# Substitutions in a minibinder against an Hpt domain-containing protein

The target is an Hpt domain-containing protein from Gammaproteobacteria.

Target sequence: MDAELDNELRQDFLVEAGELLQRLDEQLVGLEAAPGDGELLNAVFRAFHTVKGGAGFLALEPMVLLCHHAEDLLNEARNGKLVLGAVQMDALLQALDLLNGMMVAVGAAAPLQTPPPALLAALLPQARPVAAAAPAPPVVAASSSIDDSEFEALLE

Starting binder: SGMERYLRRLRRLARRVGSAEAIRQVEEIEEAAKTREGARAVFRALMAVDQEMPDVDENNLDAVARGLSRAYELFLEEYRRLQ

Folding the sequences together gives this model.
Amino acid sequence: MDAELDNELRQDFLVEAGELLQRLDEQLVGLEAAPGDGELLNAVFRAFHTVKGGAGFLALEPMVLLCHHAEDLLNEARNGKLVLGAVQMDALLQALDLLNGMMVAVGAAAPLQTPPPALLAALLPQARPVAAAAPAPPVVAASSSIDDSEFEALLE
Amino acid sequence: SGMERYLRRLRRLARRVGSAEAIRQVEEIEEAAKTREGARAVFRALMAVDQEMPDVDENNLDAVARGLSRAYELFLEEYRRLQ
Repeated sequence: MDAELDNELRQDFLVEAGELLQRLDEQLVGLEAAPGDGELLNAVFRAFHTVKGGAGFLALEPMVLLCHHAEDLLNEARNGKLVLGAVQMDALLQALDLLNGMMVAVGAAAPLQTPPPALLAALLPQARPVAAAAPAPPVVAASSSIDDSEFEALLE
Repeated sequence: SGMERYLRRLRRLARRVGSAEAIRQVEEIEEAAKTREGARAVFRALMAVDQEMPDVDENNLDAVARGLSRAYELFLEEYRRLQ
């Protein structure tokens, strides 16, 4: 709305989210070494959640979409519904790489890259081998925090 | 704007909590957000509260009330820093 306010909020976001993403890099390395560490799972979840919140304030929809998928995966892991394996950790590291690129785009006031569908699919809780990423029954997604219609809209 | 959407959500949550305190806190936040400095303070406070309380269940009114109070406390801290 007010261009100066938008720029100031964008700069505040770049500072705050940038610090979270820097810590997230170290935390994901630690989580790769200790996938069952509940404290680390919670910390990684919080980082994605907070970046999503700030991105939502600024209407940075590609970032919101990506963080939402990462957040859902981590929520499944911290609730004990899955163990983060190599596929999930690789997807989370790719998500972090893409988020860092999006931060550069935010700082340049440039369009954000839409998350690749293959990355979003790899972040789904049922993703194991890439070839097995065929649509899982929607009922599983309905038992989480978002209903099926809302979740499917986010994938577009 | 995304700020306006967030403020409307806060107002709805305060009304669901129903306490005069929650309503007053959100009204002060909304009024402050009309200035550039206040809007900045509000944004920083809300990001900080999301970091502290990421799992607030909106159906748990006690948790919502605590989240609103914490956002208000952080808003006051940020607003003073900008003075």

All structures and binding outcomes here are computed, not measured.

## Design 1: M3Y, Y6I, R40Y

Binder Met3 and Tyr6 rest on target Phe57, while binder Arg40 lies against target Leu9 and forms a salt bridge with Asp12. Of the starting binder and this variant, the former is predicted to bind far better. The variant has no reliable pose. Losing the salt bridge may matter, but the substitutions cannot be judged separately.

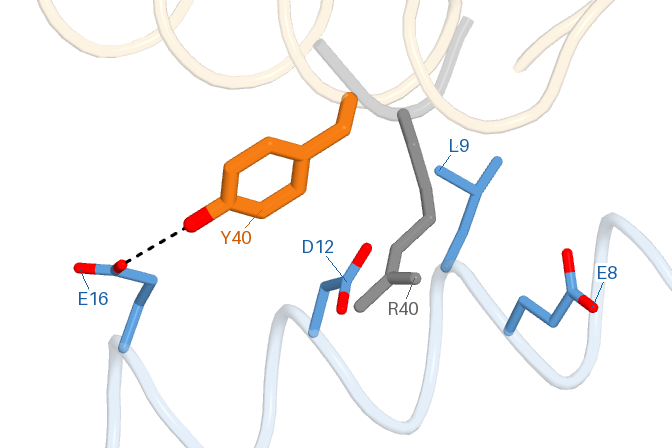
R40Y near target Glu8, Leu9, Asp12 and Glu16, with the old side chain gray, the new one orange and target residues blue. These views use one predicted model apiece and draw its polar contacts as dashes; a bond that most other predictions lack is treated as absent in the text.

## Design 2: A39W

Binder Ala39, in helix 3, sits against target Leu5. A39W makes predicted binding weaker. No dependable pose emerges, perhaps because an indole ring cannot fit where a methyl group did.

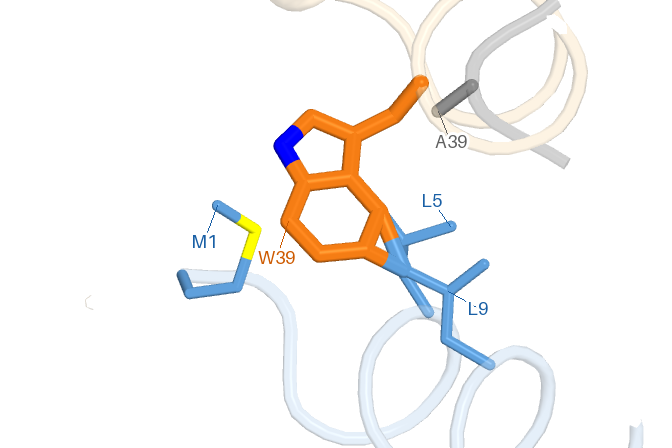
A39W near target Met1, Leu5 and Leu9.

## Design 3: F43Y, Q51E, P54E

Binder Phe43 covers target Leu9, Asp12, Phe13, Gly54 and Phe57. Binder Gln51 hydrogen-bonds to target Thr50, and the binder's loop residue Pro54 meets target Phe45, Arg46 and His49. With these substitutions, the target is expected to find a much looser partner. The pose is uncertain. Burying a hydroxyl or adding negative charges could each be costly.

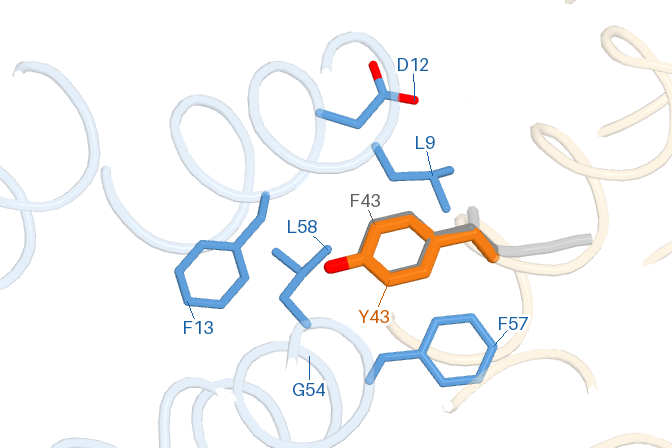
F43Y near target Leu9, Asp12, Phe13, Gly54, Phe57 and Leu58.

## Design 4: F43N

This design changes only binder Phe43, on that largely nonpolar patch. Should the binder carry F43N, its predicted affinity falls. Its placement becomes unclear; a small polar amide is probably a poor cover for hydrophobic side chains.

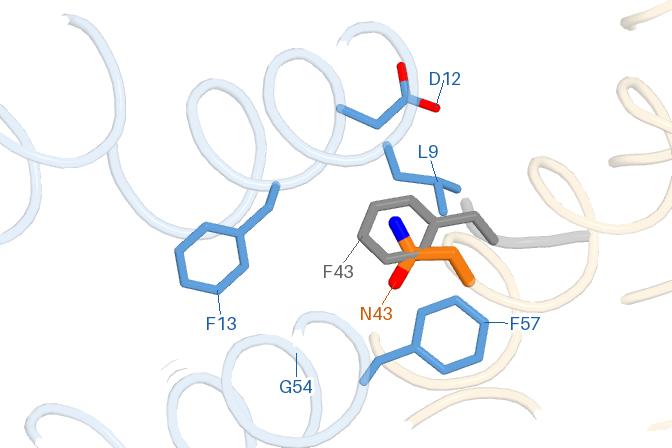
F43N near target Leu9, Asp12, Phe13, Gly54 and Phe57.

## Design 5: L13V

Binder Leu13, in helix 1, has no consistent contact with the target. Between the starting binder and the variant, the better predicted binder is the variant, by far, and it becomes the current lead.

Val13 also stays off the target. Binder Arg5 gains a salt bridge to target Glu152, while binder Arg40 stops packing against target Asp12. The smaller side chain may let helix 1 settle differently, though the contacts do not establish this.

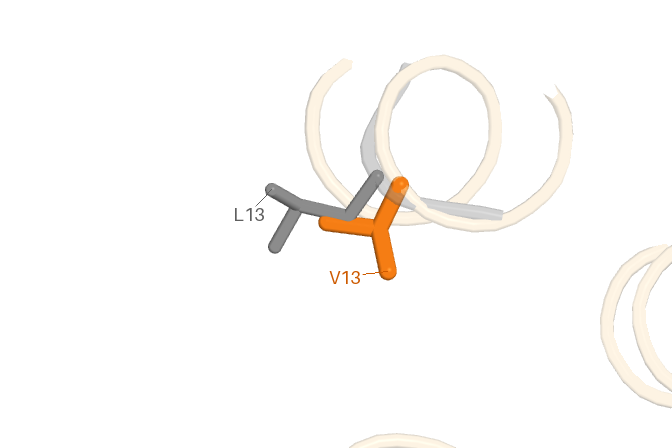
L13V, with no target residue close enough to draw.

## Design 6: R5K

Binder Arg5 pairs with target Glu152 and hydrogen-bonds to the backbone of target Gly56. R5K weakens computed binding relative to the current lead. Lys5 holds neither contact. Lysine keeps the charge, but arginine's longer reach and forked tip may be what this arrangement needs.

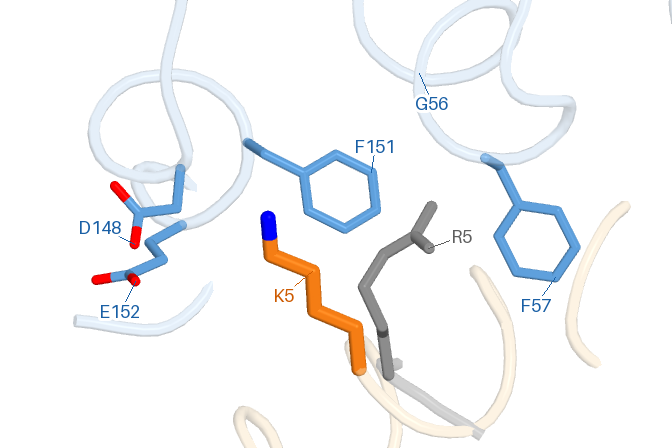
R5K near target Gly56, Phe57, Asp148, Phe151 and Glu152.

## Design 7: P54K

Binder Pro54 nestles against target Phe45, Arg46 and His49. If P54K is introduced, the target is predicted to meet a looser partner. Lys54 retains only His49. Despite new contacts elsewhere, including binder Asp50 against target Thr50, binder Met47 leaves target Gly54. Proline's compact, rigid ring probably fits better than a flexible cation beside target Arg46.

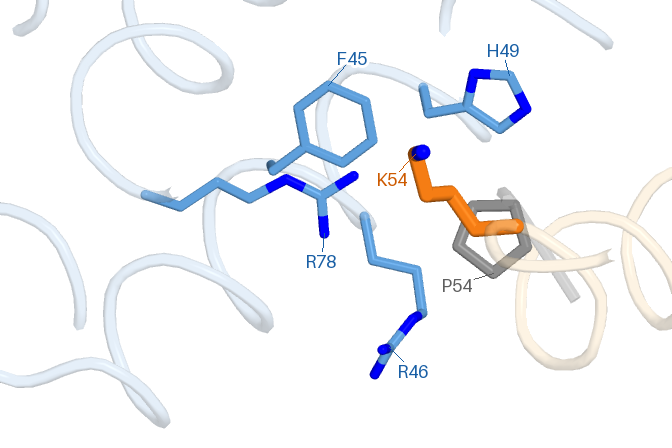
P54K near target Phe45, Arg46, His49 and Arg78.

## Design 8: M3I

Binder Met3 leans on target Phe57. With M3I, the binder's modelled affinity drops. Ile3 still reaches that ring and binder Val42 joins it, but binder Met47 loses target Gly54. A branched side chain may seat the helices slightly differently.

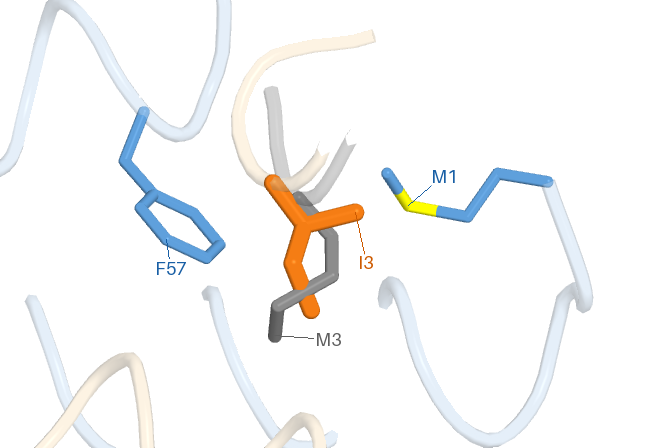
M3I near target Met1 and Phe57.

## Design 9: Q51S

Binder Gln51 lies against target Thr50 and shares a hydrogen bond with it involving the backbone. Of the current lead and the variant, predictions prefer the current lead. Ser51 keeps the hydrogen bond but seems too short to pack. The salt bridge from binder Arg5 to target Glu152 also disappears.

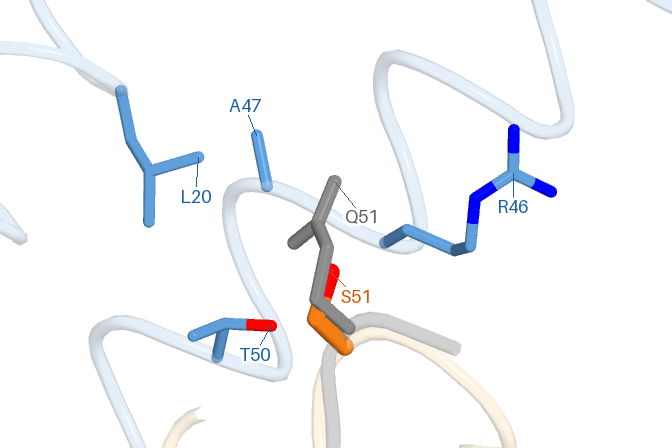
Q51S near target Leu20, Arg46, Ala47 and Thr50.

## Design 10: G2Q

Binder Gly2 only grazes target Phe57. G2Q makes the predicted interaction weaker. Gln2 packs against the ring, but binder Arg5 loses target Gly56 and Glu152, and binder Gln51 stops packing on target Thr50. The added bulk may displace helix 1, costing more than it gains.

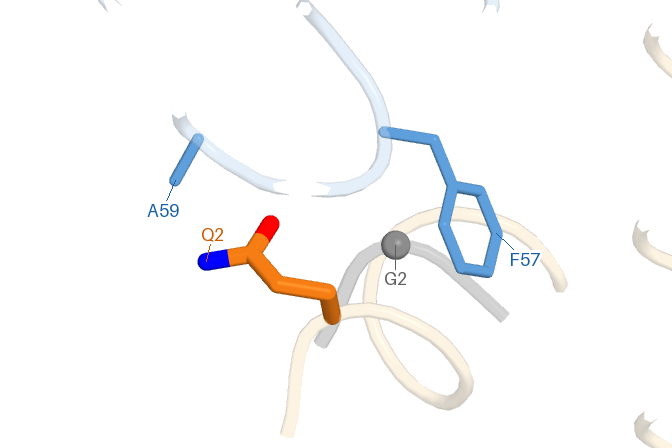
G2Q near target Phe57 and Ala59.

## Design 11: F43L

In the current lead, binder Phe43 spans target Leu9, Asp12, Phe13, Gly54, Phe57 and Leu58. Given F43L, the target is expected to gain a tighter partner, and this design becomes the current lead.

Leu43 touches only target Leu9 and Phe57. Binder Met3 gains a backbone-to-backbone hydrogen bond with target Phe57, binder Arg5 trades target Gly56 and Glu152 for Asp148, and binder Arg12 pairs with target Glu152. Leucine stays hydrophobic, unlike asparagine, and its smaller size may let helix 1 seat better.

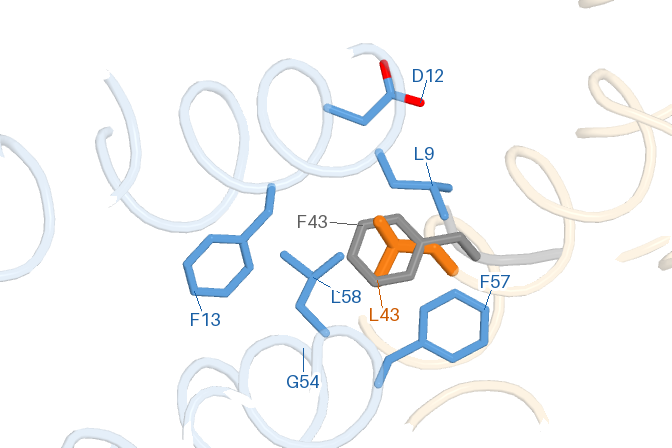
F43L near target Leu9, Asp12, Phe13, Gly54, Phe57 and Leu58.

## Design 12: R36K, R40V, L43T

Binder Arg36 forms salt bridges with target Asp2, Glu4 and Glu8, binder Arg40 pairs with target Asp12, and binder Leu43 covers target Leu9 and Phe57. Should the binder carry these substitutions, its predicted affinity falls sharply. No convincing pose remains. Charge pairing and nonpolar cover probably both suffer, in unknown proportions.

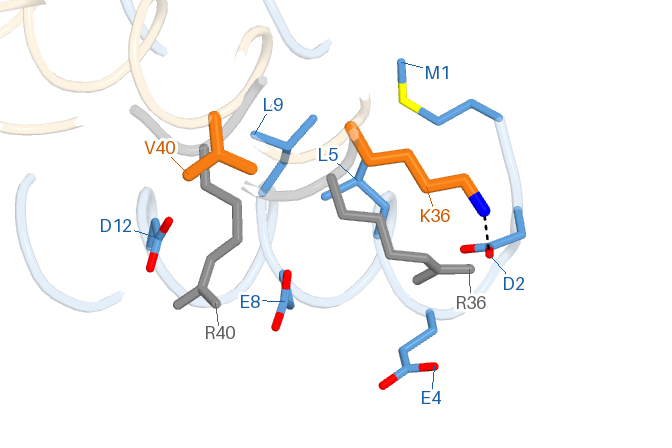
R36K and R40V near target Met1, Asp2, Glu4, Leu5, Glu8, Leu9 and Asp12.

## Design 13: M3Q

Binder Met3 now touches target Met1 and Phe57 and bonds to the latter's backbone. Of the current lead and the variant, the current lead is much the better predicted binder.

Gln3 keeps the Phe57 contacts, reaches target Leu9 and hydrogen-bonds to target Asp6. However, binder Arg36 loses its salt bridge to target Asp2, and binder Leu46 leaves target Gly53. Burying an amide among nonpolar residues may cost more than the new bond repays.

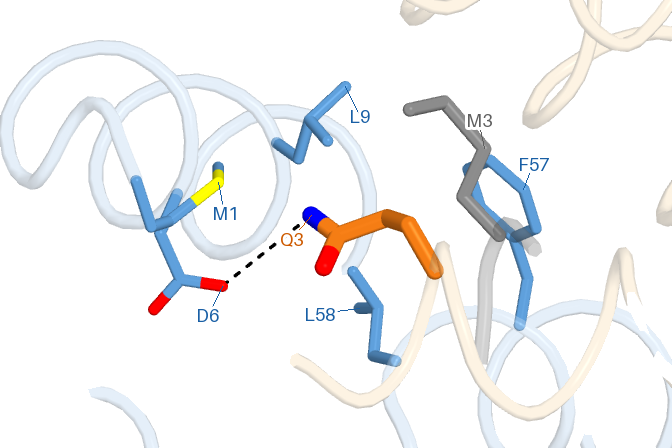
M3Q near target Met1, Asp6, Leu9, Phe57 and Leu58.

## Design 14: R12Q

Binder Arg12 forms a salt bridge with target Glu152. R12Q lowers the predicted binding strength. Gln12 has no lasting target contact, and binder Met3, Asp50 and Gln51 also lose contacts. The neutral amide presumably cannot replace the attraction to this acidic stretch.

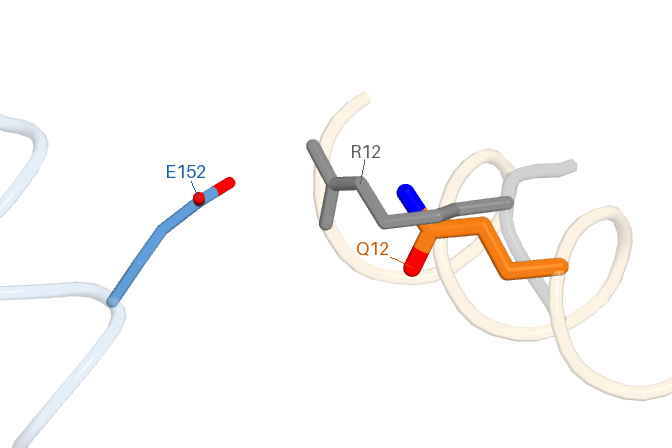
R12Q near target Glu152.

## Design 15: D50L, V64L, G67Q

Binder Asp50 lies against target His49 and Thr50; binder Val64 and Gly67, in helix 4, have no regular target contact. With these substitutions, the target is predicted to find a tighter partner, making this the current lead.

Leu50 extends the packing to target Gly53, which binder Leu46 leaves. Binder Pro54 gains a backbone hydrogen bond with target His49, and binder Arg8 replaces Arg12 at target Glu152. Leucine may be easier to bury than aspartate, while Leu64 and Gln67, still off the interface, may steady the fold. Their contributions are not separated.

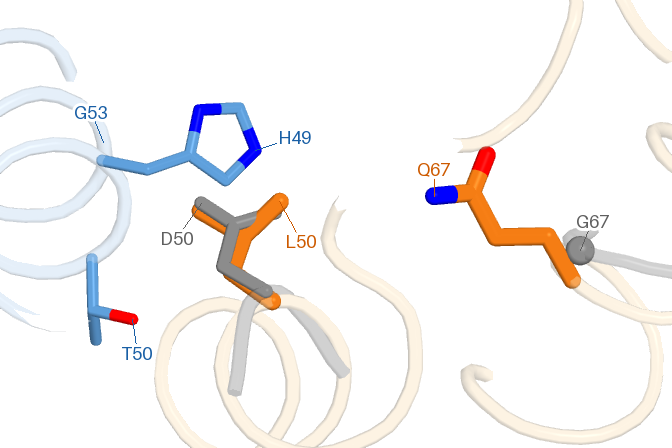
D50L and G67Q, shown with target His49, Thr50 and Gly53.

## Design 16: G2N, M3V, Q51R

Binder Gly2 brushes target Gly56, Phe57 and Ala59, binder Met3 holds target Phe57, and binder Gln51 rests on target Arg46. Should the binder carry these substitutions, its expected affinity holds about steady, so the current lead stays.

The pose shifts. Asn2 and Val3 both touch target Phe57, and Arg51 forms a salt bridge with target Glu16. Position 3 loses its backbone bond, and binder Arg5 and Arg8 lose salt bridges to target Asp148 and Glu152, respectively. Gains and losses appear to cancel.

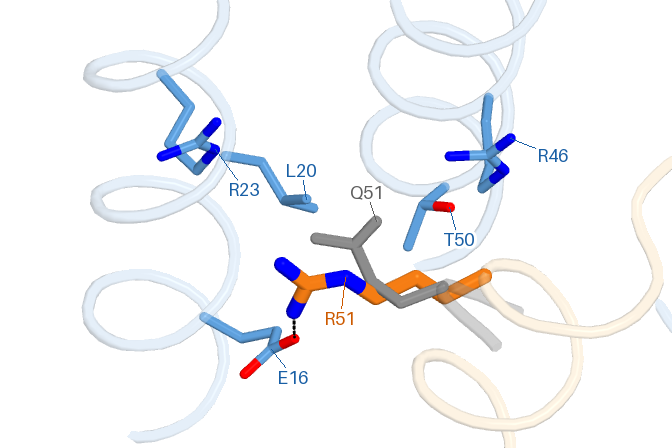
Q51R near target Glu16, Leu20, Arg23, Arg46 and Thr50.

## Design 17: R5K

Binder Arg5 now pairs with target Asp148 and Glu152 and lies against target Phe151. Of the current lead and the variant, neither is clearly the better predicted binder, and arginine is retained. Lys5 again makes no stable contact, yet without the penalty seen in design 6. Binder Arg8, which pairs with target Glu152 in the current lead, may now compensate.

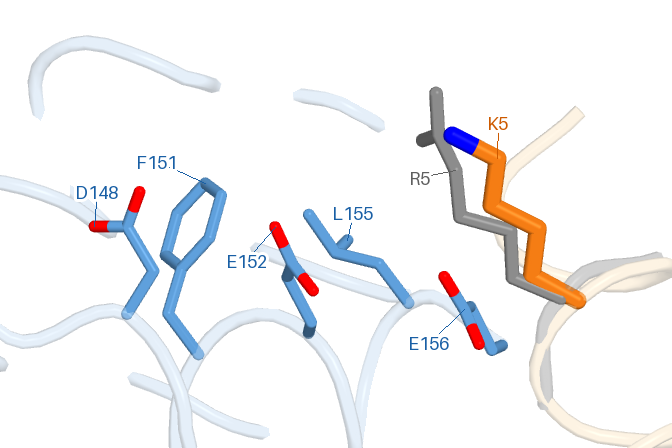
R5K near target Asp148, Phe151, Glu152, Leu155 and Glu156.

## The best design and what the target wants

Design 15 is the best overall, carrying L13V, F43L, D50L, V64L and G67Q. It has a confidently modelled interface and is predicted to bind far better than the starting binder.

Final binder: SGMERYLRRLRRVARRVGSAEAIRQVEEIEEAAKTREGARAVLRALMAVLQEMPDVDENNLDALARQLSRAYELFLEEYRRLQ

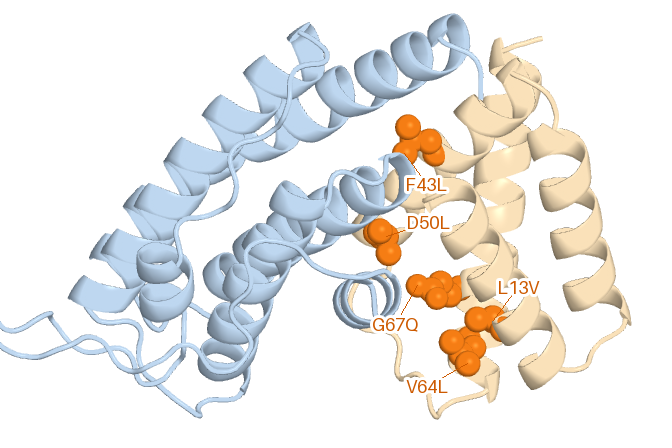
The final complex, with the target pale blue, the binder pale orange and side chains that differ from the start as orange spheres.

The predictions favor hydrophobic cover around target Leu9, Phe13 and Phe57, supplied by binder Met3, Tyr6, Val42, Leu43, Leu46 and Met47. Fit matters more than size: leucine is preferred at binder position 43, methionine at 3 and alanine over tryptophan at 39. Binder Leu50, Gln51 and Pro54 continue the interface across target Arg46, His49, Thr50 and Gly53. Away from the interface, valine is favored over leucine at binder position 13.

Around this core, the models favor complementary charges. Binder Arg36 meets target Glu4, binder Arg40 and Arg44 meet target Asp12, and binder Asp55 meets target Arg78. Helix 1 arginines engage target Asp148 and Glu152, though the pairings vary between designs.

As single substitutions, the predictions disfavor polar amides at binder positions 3 and 43, glutamine at 2, serine at 51 and lysine at 54. An added contact is no guarantee of improvement when it unsettles others.